Variants of an antibody Fv against an AIG2-like protein

Our target was the gamma-glutamylcyclotransferase AIG2-like domain-containing protein from Rhodobacterales.

Target sequence: MEALFVYGTLRASADHPMGRLLRDHARLVGRGHIRARLYVIDDPDEPGQNFYPGALPSPDPEDRVHGEVYEVVDPEAVFPAFDRYEACSPDHPEPHEFILREVPVTMEDGATLRARSYLYSWDVGDAERVTSGRYEDRAPDVR

Starting Fv, numbered sequentially along each chain: VH: QVQLVQSGAEVKKPGASVKVSCKASGYNFNHYFLHWVRQAPGQGLEWMGYIAPSNSITKYNEKFKGKATMTSDTSASTAYMELSSLRSDDTAVYYCAREAIRELVLDYWGQGTTVTVSS VL: DIVMTQSPSTLSASVGDRVTITCKASQSIYGFLAWYQQKPGKAPKLLISNASSLQSGVPSRFSGSGSGTEFTLTISSLQPDDFATYFCQQYLGLPVTFGQGTKLEIK

Here is the predicted structure of the unmutated complex.
């Protein structure tokens, strides 16, 4: 069973092709969090024009990034599409900005499972941190 | 100011080859895939393939394997497409176009290069 | 290959009309669909990505909708500048494929 943890805006409920693809090829397991810090990334290729969430693993057990876990029923339909969307397919230049990693997820019921997630791998510099760990809570005017 | 400027029109005889260039400016050339699309006279758009400039990986539409060769020169921010063994049905406008990161669409296009193959 | 079929092939309309162009995919593309406008002698111009997302600088009279296999481009009040050929394009898989085009002509 392949599990995917999604912490950004591209959940199965999103009005976006990636969300629609998830609805067809994956099943929502539940909500949870990972031990990480969430940042608002200013796209280095389009500075000031394009912003997206990036989560970095954290050693601090109080740091949480919230998201959803999916059981991926058809990995061949899901992972190649996400790799291309996250610019981390073999065709994309290294070092990759996002890297697919297996992480422990704490579910809302307290259970722990392991899921794969696209985590940010570059230096965040002075990027704003979203301390709630929920991207929808980011500051609206600047980012 | 993303811009893709292509080389000028070419007139060739059957059996010849042609190399079309596409010079990019206003963005980090190495970070974006560059596609080639053709349009025969009075016809629609036909995807030929793309090149990933960072590592020279290419993907071709099967129809154009052996006909088209895509290369790039990162130091010159320029992509090239060479068409070999030209035939009259290779007469078309050839476009280069940039693939937007995370959007995966062709957001900026070159002006097109007309290649005419006639005896 | 994913076949993209547009209808109609040619559409005659007057300034001020509401027009709709349809694009059908041979399999679900979820919403990985773009719309392009092309005027004679010019390169295509991206209008809409992800089936419904309007590109910056594109007039709000253009809109896109649909998911799965059926998609529409709508121009709510046709302007003289809108007479052109329109193409849909899927970008779910390789090869990337385009619809055959819809020529929008002045009536």
């Amino acid at each position: 069973m392949e599990a995917l943890f999604v912490y950004g805006t591209l959940r199965a409920s999103a009005d976006h092709p990636m969300g629609r693809l998830l609805r067809d090829h994956a099943r929502l397991v539940g909500r949870g969090h990972i031990r990480a810090r969430l940042y608002v990334i200013d796209d280095p290729d389009e500075p000031g024009q394009n912003f997206y969430p990036g989560a970095l693993p954290s050693p601090d057990p109080e740091d949480r990034v919230h998201g959803e876990v999916y059981e991926v029923v058809d990995p061949e339909a899901v992972f190649p599409a996400f790799d291309r969307y996250e610019a981390c397919s073999p065709d994309h230049p290294e070092p990759h900005e996002f890297i697919l990693r297996e992480v422990p997820v704490t579910m809302e019921d307290g259970a722990t499972l392991r899921a794969r997630s696209y985590l940010y791998s570059w230096d965040v510099g002075d990027a704003e941190r979203v301390t709630s760990g929920r991207y929808e809570d980011r500051a609206p005017d600047v980012r | 100011q993303v811009q893709l400027v292509q080389s000028g029109a070419e007139v060739k005889k059957p059996g010849a080859s042609v190399k079309v260039s596409c010079k990019a400016s206003g963005y980090n050339f190495n970070h974006y895939f560059l596609h080639w699309v053709r349009q025969a006279p009075g016809q629609g758009l036909e995807w030929m393939g793309y090149i990933a400039p960072s590592n020279s990986i290419t993907k071709y539409n099967e129809k154009f394997k052996g006909k088209a060769t895509m290369t790039s020169d990162t130091s010159a921010s320029t992509a090239y497409m060479e068409l070999s063994s030209l035939r009259s049905d290779d007469t078309a406008v050839y476009y280069c176009a940039r693939e937007a990161i995370r959007e995966l669409v062709l957001d900026y296009w070159g002006q097109g290069t007309t290649v005419t193959v006639s005896s | 290959d994913i076949v993209m079929t547009q209808s109609p092939s040619t559409l005659s309309a007057s300034v001020g009309d509401r027009v709709t162009i349809t694009c059908k995919a041979s399999q679900s593309i979820y919403g990985f669909l773009a719309w392009y406008q092309q005027k004679p002698g010019k390169a295509p111009k991206l209008l809409i990505s992800n089936a419904s997302s309007l590109q910056s600088g594109v007039p709000s009279r253009f809109s896109g909708s649909g998911s799965g296999t059926e998609f529409t481009l709508t121009i709510s009040s046709l302007q003289p500048d809108d007479f052109a050929t329109y193409f849909c394009q899927q970008y779910l898989g390789l090869p990337v494929t385009f619809g055959q085009g819809t020529k929008l002509e002045i009536k």

All structures and binding effects here were predicted from modeled interfaces, and none was measured.

With heavy His31Arg and heavy Ser54Gly, the first variant likely ranked far above the starting design as a binder. In CDR-H1, histidine had hydrogen-bonded to target Asp45. Arginine formed salt bridges with both Asp45 and Glu97 of the target and lay against its Trp122, while heavy Arg102 gained a bridge to target Asp43. In CDR-H2, glycine gave up most of serine's contact with target Pro93. A long, positive side chain among carboxylates seemed the likelier source of the gain, although the mutations were not tested separately. Both were kept, and this became the template, the design on which further changes were made.

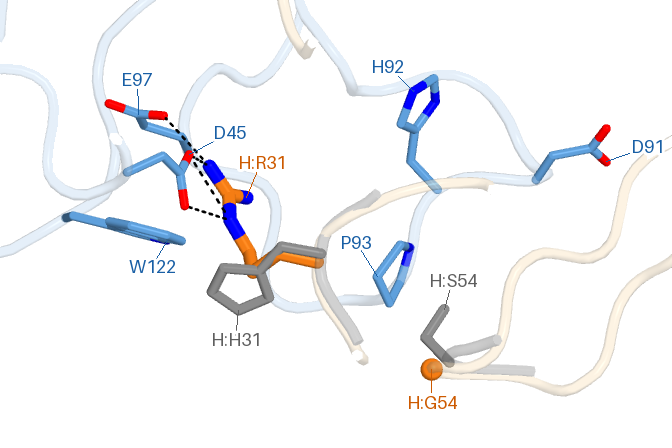
Heavy His31Arg and Ser54Gly near target Asp45, Pro93, Glu97 and Trp122, with old side chains gray, new ones orange and target residues blue. Each close-up shows one of several predicted models, with close polar atoms joined by dashes; a bond that most other predictions lack is treated as absent in the text.

Modeling suggested that, upon heavy Arg102Gly in CDR-H3, the binder lost much of its affinity. The arginine had paired with target Asp43, Asp45 and Glu97 and rested against target Tyr52 and Tyr85. With glycine, the antibody could not be placed reliably, presumably because both the charge and the packing had gone.

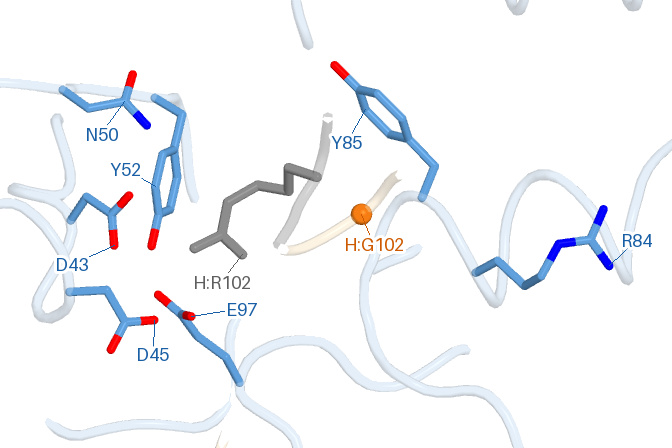
Heavy Arg102Gly among target Asp43, Asp45, Tyr52, Tyr85 and Glu97.

Per the model, binding after heavy Arg31Asp fell far below that of the template. Arginine's two salt bridges and its contact with target Trp122 gave way to an uncertain binding mode. Aspartate would bring a negative charge toward target Asp45 and Glu97, so repulsion was a reasonable explanation.

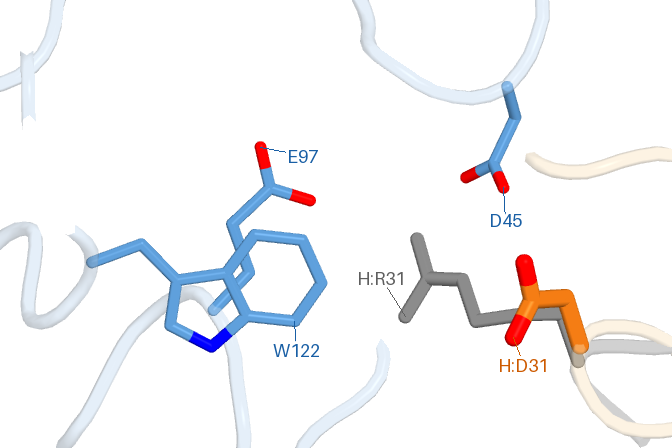
Heavy Arg31Asp, laid onto the template's pose, with target Asp45, Glu97 and Trp122.

Under heavy Ala52Asn in CDR-H2, the predicted affinity dropped sharply. Alanine had only grazed target Asp91, whereas asparagine hydrogen-bonded to that residue's backbone and packed against target Pro93. Elsewhere, heavy Arg102 lost its bridge to target Asp43. The local contacts did not explain so large a drop, though the missing bridge and the cost of burying a polar amide may have contributed.

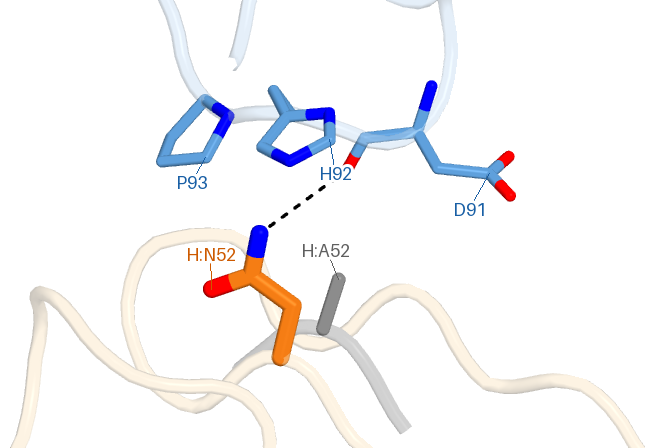
Heavy Ala52Asn beside target Asp91, His92 and Pro93.

With light Tyr30Leu in CDR-L1, the binder likely ranked far below the template. Tyrosine had lain along a target helix, covering Arg20, Leu21 and Asp24, with a hydrogen bond to its His25 and a backbone hydrogen bond to its Arg20. The leucine variant yielded no dependable complex. Hydrophobicity alone apparently could not replace a broad ring with a polar tip.

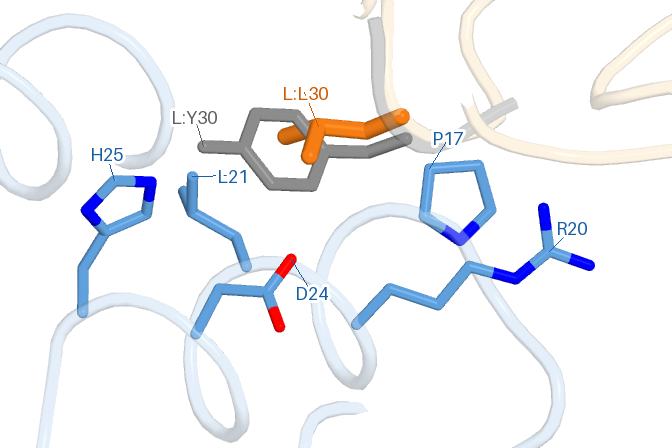
Light Tyr30Leu with target Pro17, Arg20, Leu21, Asp24 and His25.

Modeling suggested that, upon light Val96Tyr in CDR-L3, the binder gained affinity. Valine had made no consistent contact, but the longer tyrosine reached target Arg84 with a hydrogen bond. The model also added hydrogen bonds from heavy Tyr32 to target Glu46 and the backbone of target Asp45, and restored a bridge between heavy Arg98 and target Glu46 seen in the starting design. The extra reach may thus have settled the wider interface. Light Tyr96 joined the template.

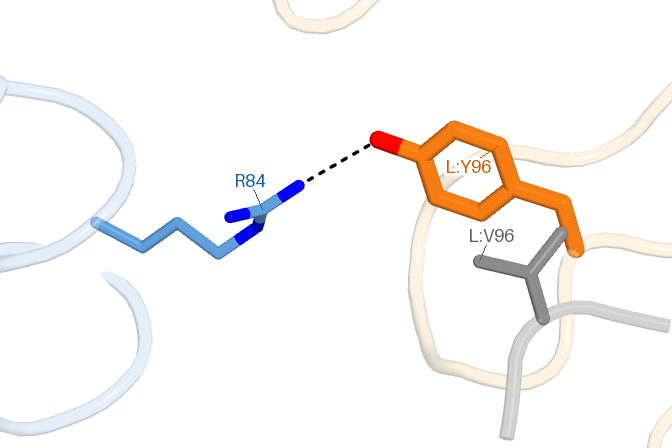
Light Val96Tyr and target Arg84.

Per the model, binding after heavy Phe33Tyr together with light Tyr30Lys moved steeply downward. In the template, heavy Phe33 of CDR-H1 sat against target Arg84, Asp91 and His92, and light Tyr30 covered the helix. The variant had no trustworthy pose. Lysine would remove the ring and put a positive charge near target Arg20, but its share of the loss could not be separated out.

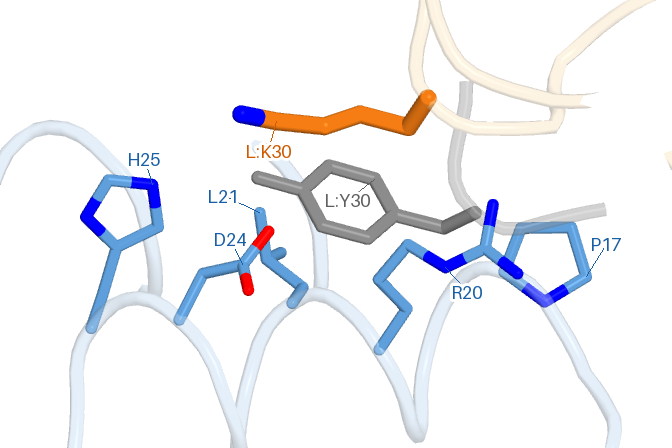
Light Tyr30Lys with target Pro17, Arg20, Leu21, Asp24 and His25.

Under heavy Tyr32His and light Gly31Glu, in the first CDR of each chain, the computed affinity fell a long way. Histidine lost tyrosine's hydrogen bonds and scarcely reached target Asp45. Glutamate, where glycine had made little contact, met target Pro17 and formed a salt bridge with target Arg20. Meanwhile, heavy Ile101 and Arg102 lost contacts with target Asp45, and light Tyr30 lost its backbone hydrogen bond to target Arg20. One new bridge apparently could not offset losses on both chains.

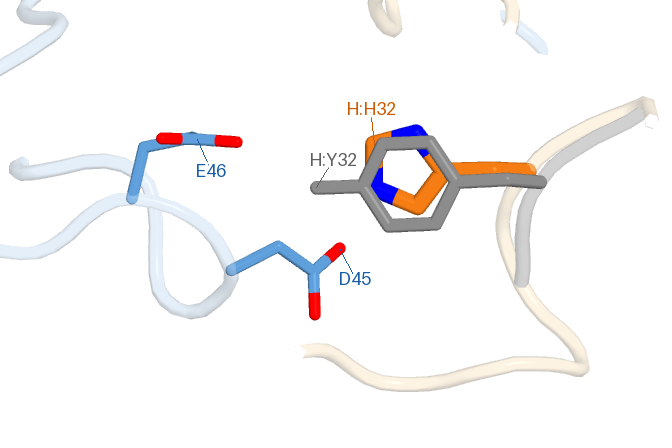
Heavy Tyr32His beside target Asp45 and Glu46.

With heavy Arg102Ile and light Leu92Trp, the binder likely ranked far beneath the template. Isoleucine could supply neither arginine's three salt bridges nor its hydrogen bond to target Tyr52. Light Leu92, in CDR-L3, had only brushed target Leu21, and without a reliable complex the tryptophan's effect remained unknown. The result was consistent with the earlier glycine variant in suggesting a need for charge at heavy position 102.

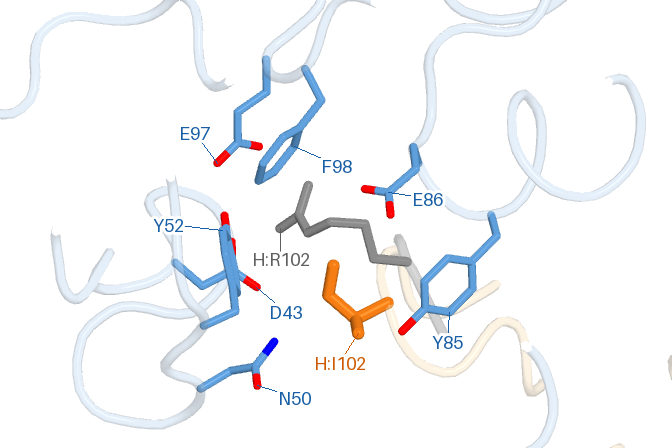
Heavy Arg102Ile, laid onto the template's pose, with target Asp43, Tyr52, Tyr85 and Glu97.

Modeling suggested that, upon heavy Phe33Tyr and heavy Glu103Ser, the binder lost affinity. Tyrosine kept phenylalanine's packing and added a hydrogen bond to target Asp91, but heavy Lys59 lost its salt bridge to that same residue. In CDR-H3, serine lightly touched target Tyr85, where glutamate had had no stable partner, and heavy Arg102 gained a backbone hydrogen bond to that tyrosine. The new hydroxyl at heavy position 33 may have competed with the lysine, though either mutation could have been responsible.

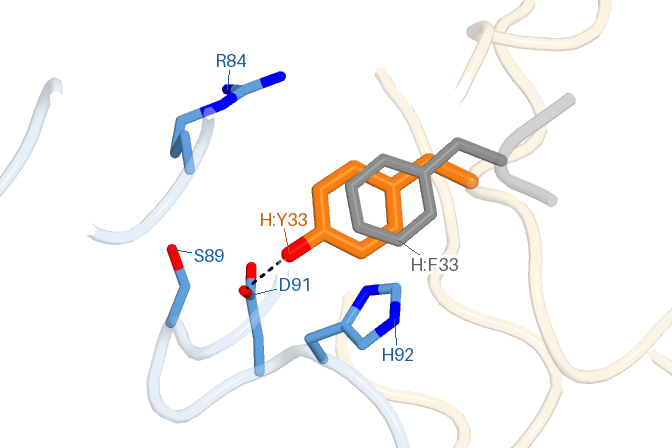
Heavy Phe33Tyr among target Arg84, Ser89, Asp91 and His92.

Per the model, binding after heavy Tyr32Ala moved downward. Tyrosine had packed against target Asp45 and hydrogen-bonded to its backbone and to target Glu46. Alanine kept none of this, probably because it was too short to reach the loop. The template stayed as it was.

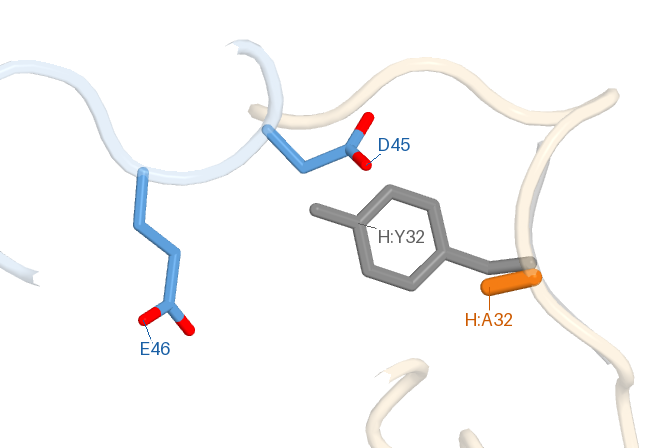
Heavy Tyr32Ala beside target Asp45 and Glu46.

Under heavy Phe33Met and light Tyr30Thr, the expected affinity declined greatly. One ring had lain against target Arg84, Asp91 and His92 and the other along the helix, and without them the model found no convincing placement. Flexible methionine and small threonine plausibly offered too little flat surface, though their separate costs were unresolved.

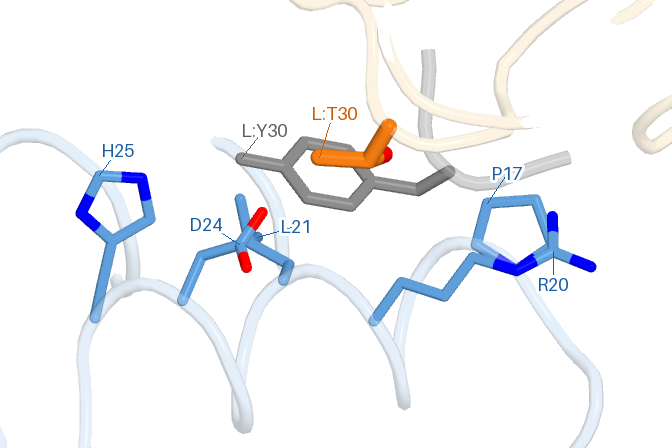
Light Tyr30Thr with target Pro17, Arg20, Leu21, Asp24 and His25.

With heavy Ala52Val, the binder likely ranked above the template. In place of alanine's glancing contact with target Asp91, valine packed against target Pro93. Asparagine had reached that proline too, so contact alone was not enough. The position seemed to prefer a compact, nonpolar group that filled the space with no amide to bury. Valine was carried forward.

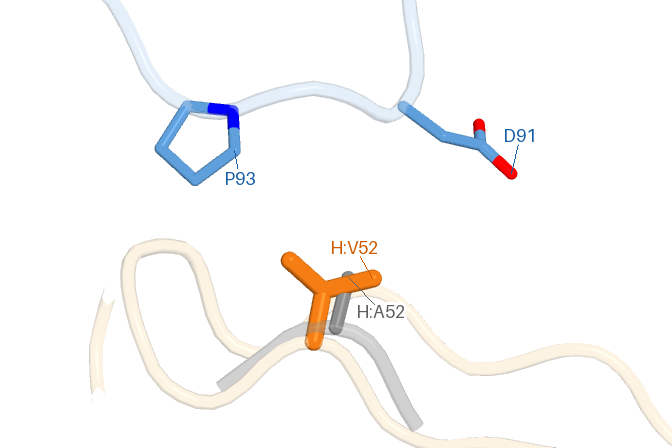
Heavy Ala52Val beside target Asp91 and Pro93.

Modeling suggested that, upon heavy Arg31Tyr and light Tyr30Trp, the binder lost a great deal of affinity. No well-defined complex emerged. Tyrosine could not reproduce arginine's bridges to target Asp45 and Glu97, and tryptophan brought a bulkier ring, with no hydroxyl, to the helix. Either change might have been enough, and neither was kept.

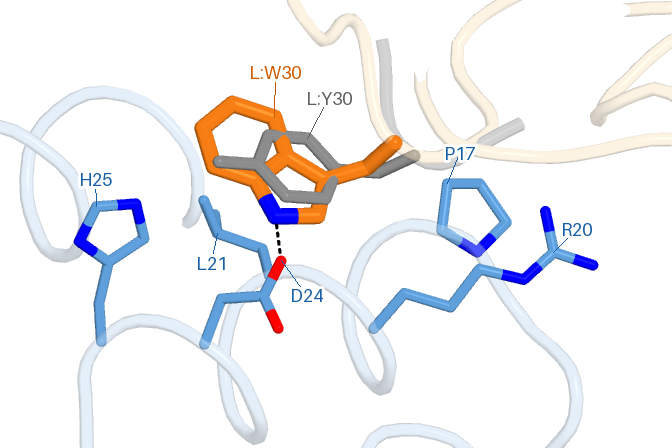
Light Tyr30Trp with target Pro17, Arg20, Leu21, Asp24 and His25.

The best design overall therefore carried heavy His31Arg, Ala52Val and Ser54Gly with light Val96Tyr. It had a confidently modeled interface and was predicted to bind far better than the starting Fv.

Final sequence: VH: QVQLVQSGAEVKKPGASVKVSCKASGYNFNRYFLHWVRQAPGQGLEWMGYIVPGNSITKYNEKFKGKATMTSDTSASTAYMELSSLRSDDTAVYYCAREAIRELVLDYWGQGTTVTVSS VL: DIVMTQSPSTLSASVGDRVTITCKASQSIYGFLAWYQQKPGKAPKLLISNASSLQSGVPSRFSGSGSGTEFTLTISSLQPDDFATYFCQQYLGLPYTFGQGTKLEIK

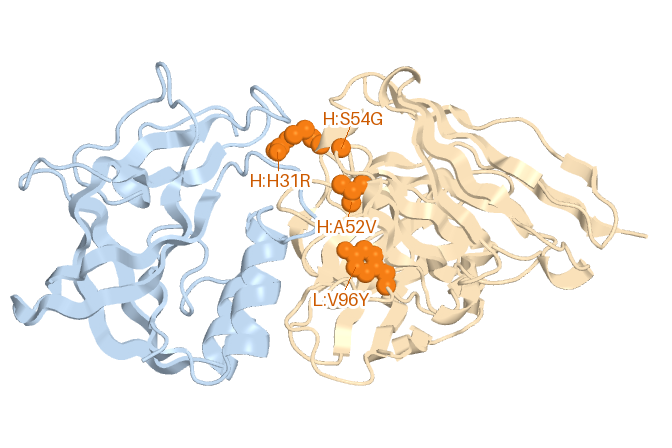
The final complex, with the target pale blue, the binder pale orange and side chains that differ from the start as orange spheres.

So what did this target want? The predictions favored arginines at heavy positions 31 and 102, facing the acidic patch of target Asp43, Asp45 and Glu97, with heavy Tyr32 hydrogen-bonding alongside. They favored tyrosine at light position 30 along the target helix, and tyrosine at light position 96 to reach target Arg84. Around target Asp91 to Pro93, they favored a small hydrophobic valine at heavy position 52, beside the retained Phe33 and Lys59 of that chain, although neither of those two was changed on its own.

The predictions argued against removing or reversing those positive charges, replacing the contacting tyrosines, or putting a polar amide at heavy position 52. They also gave reason to judge any new hydrogen bond or salt bridge by the whole interface, since variants that gained one while losing established contacts were predicted to bind worse.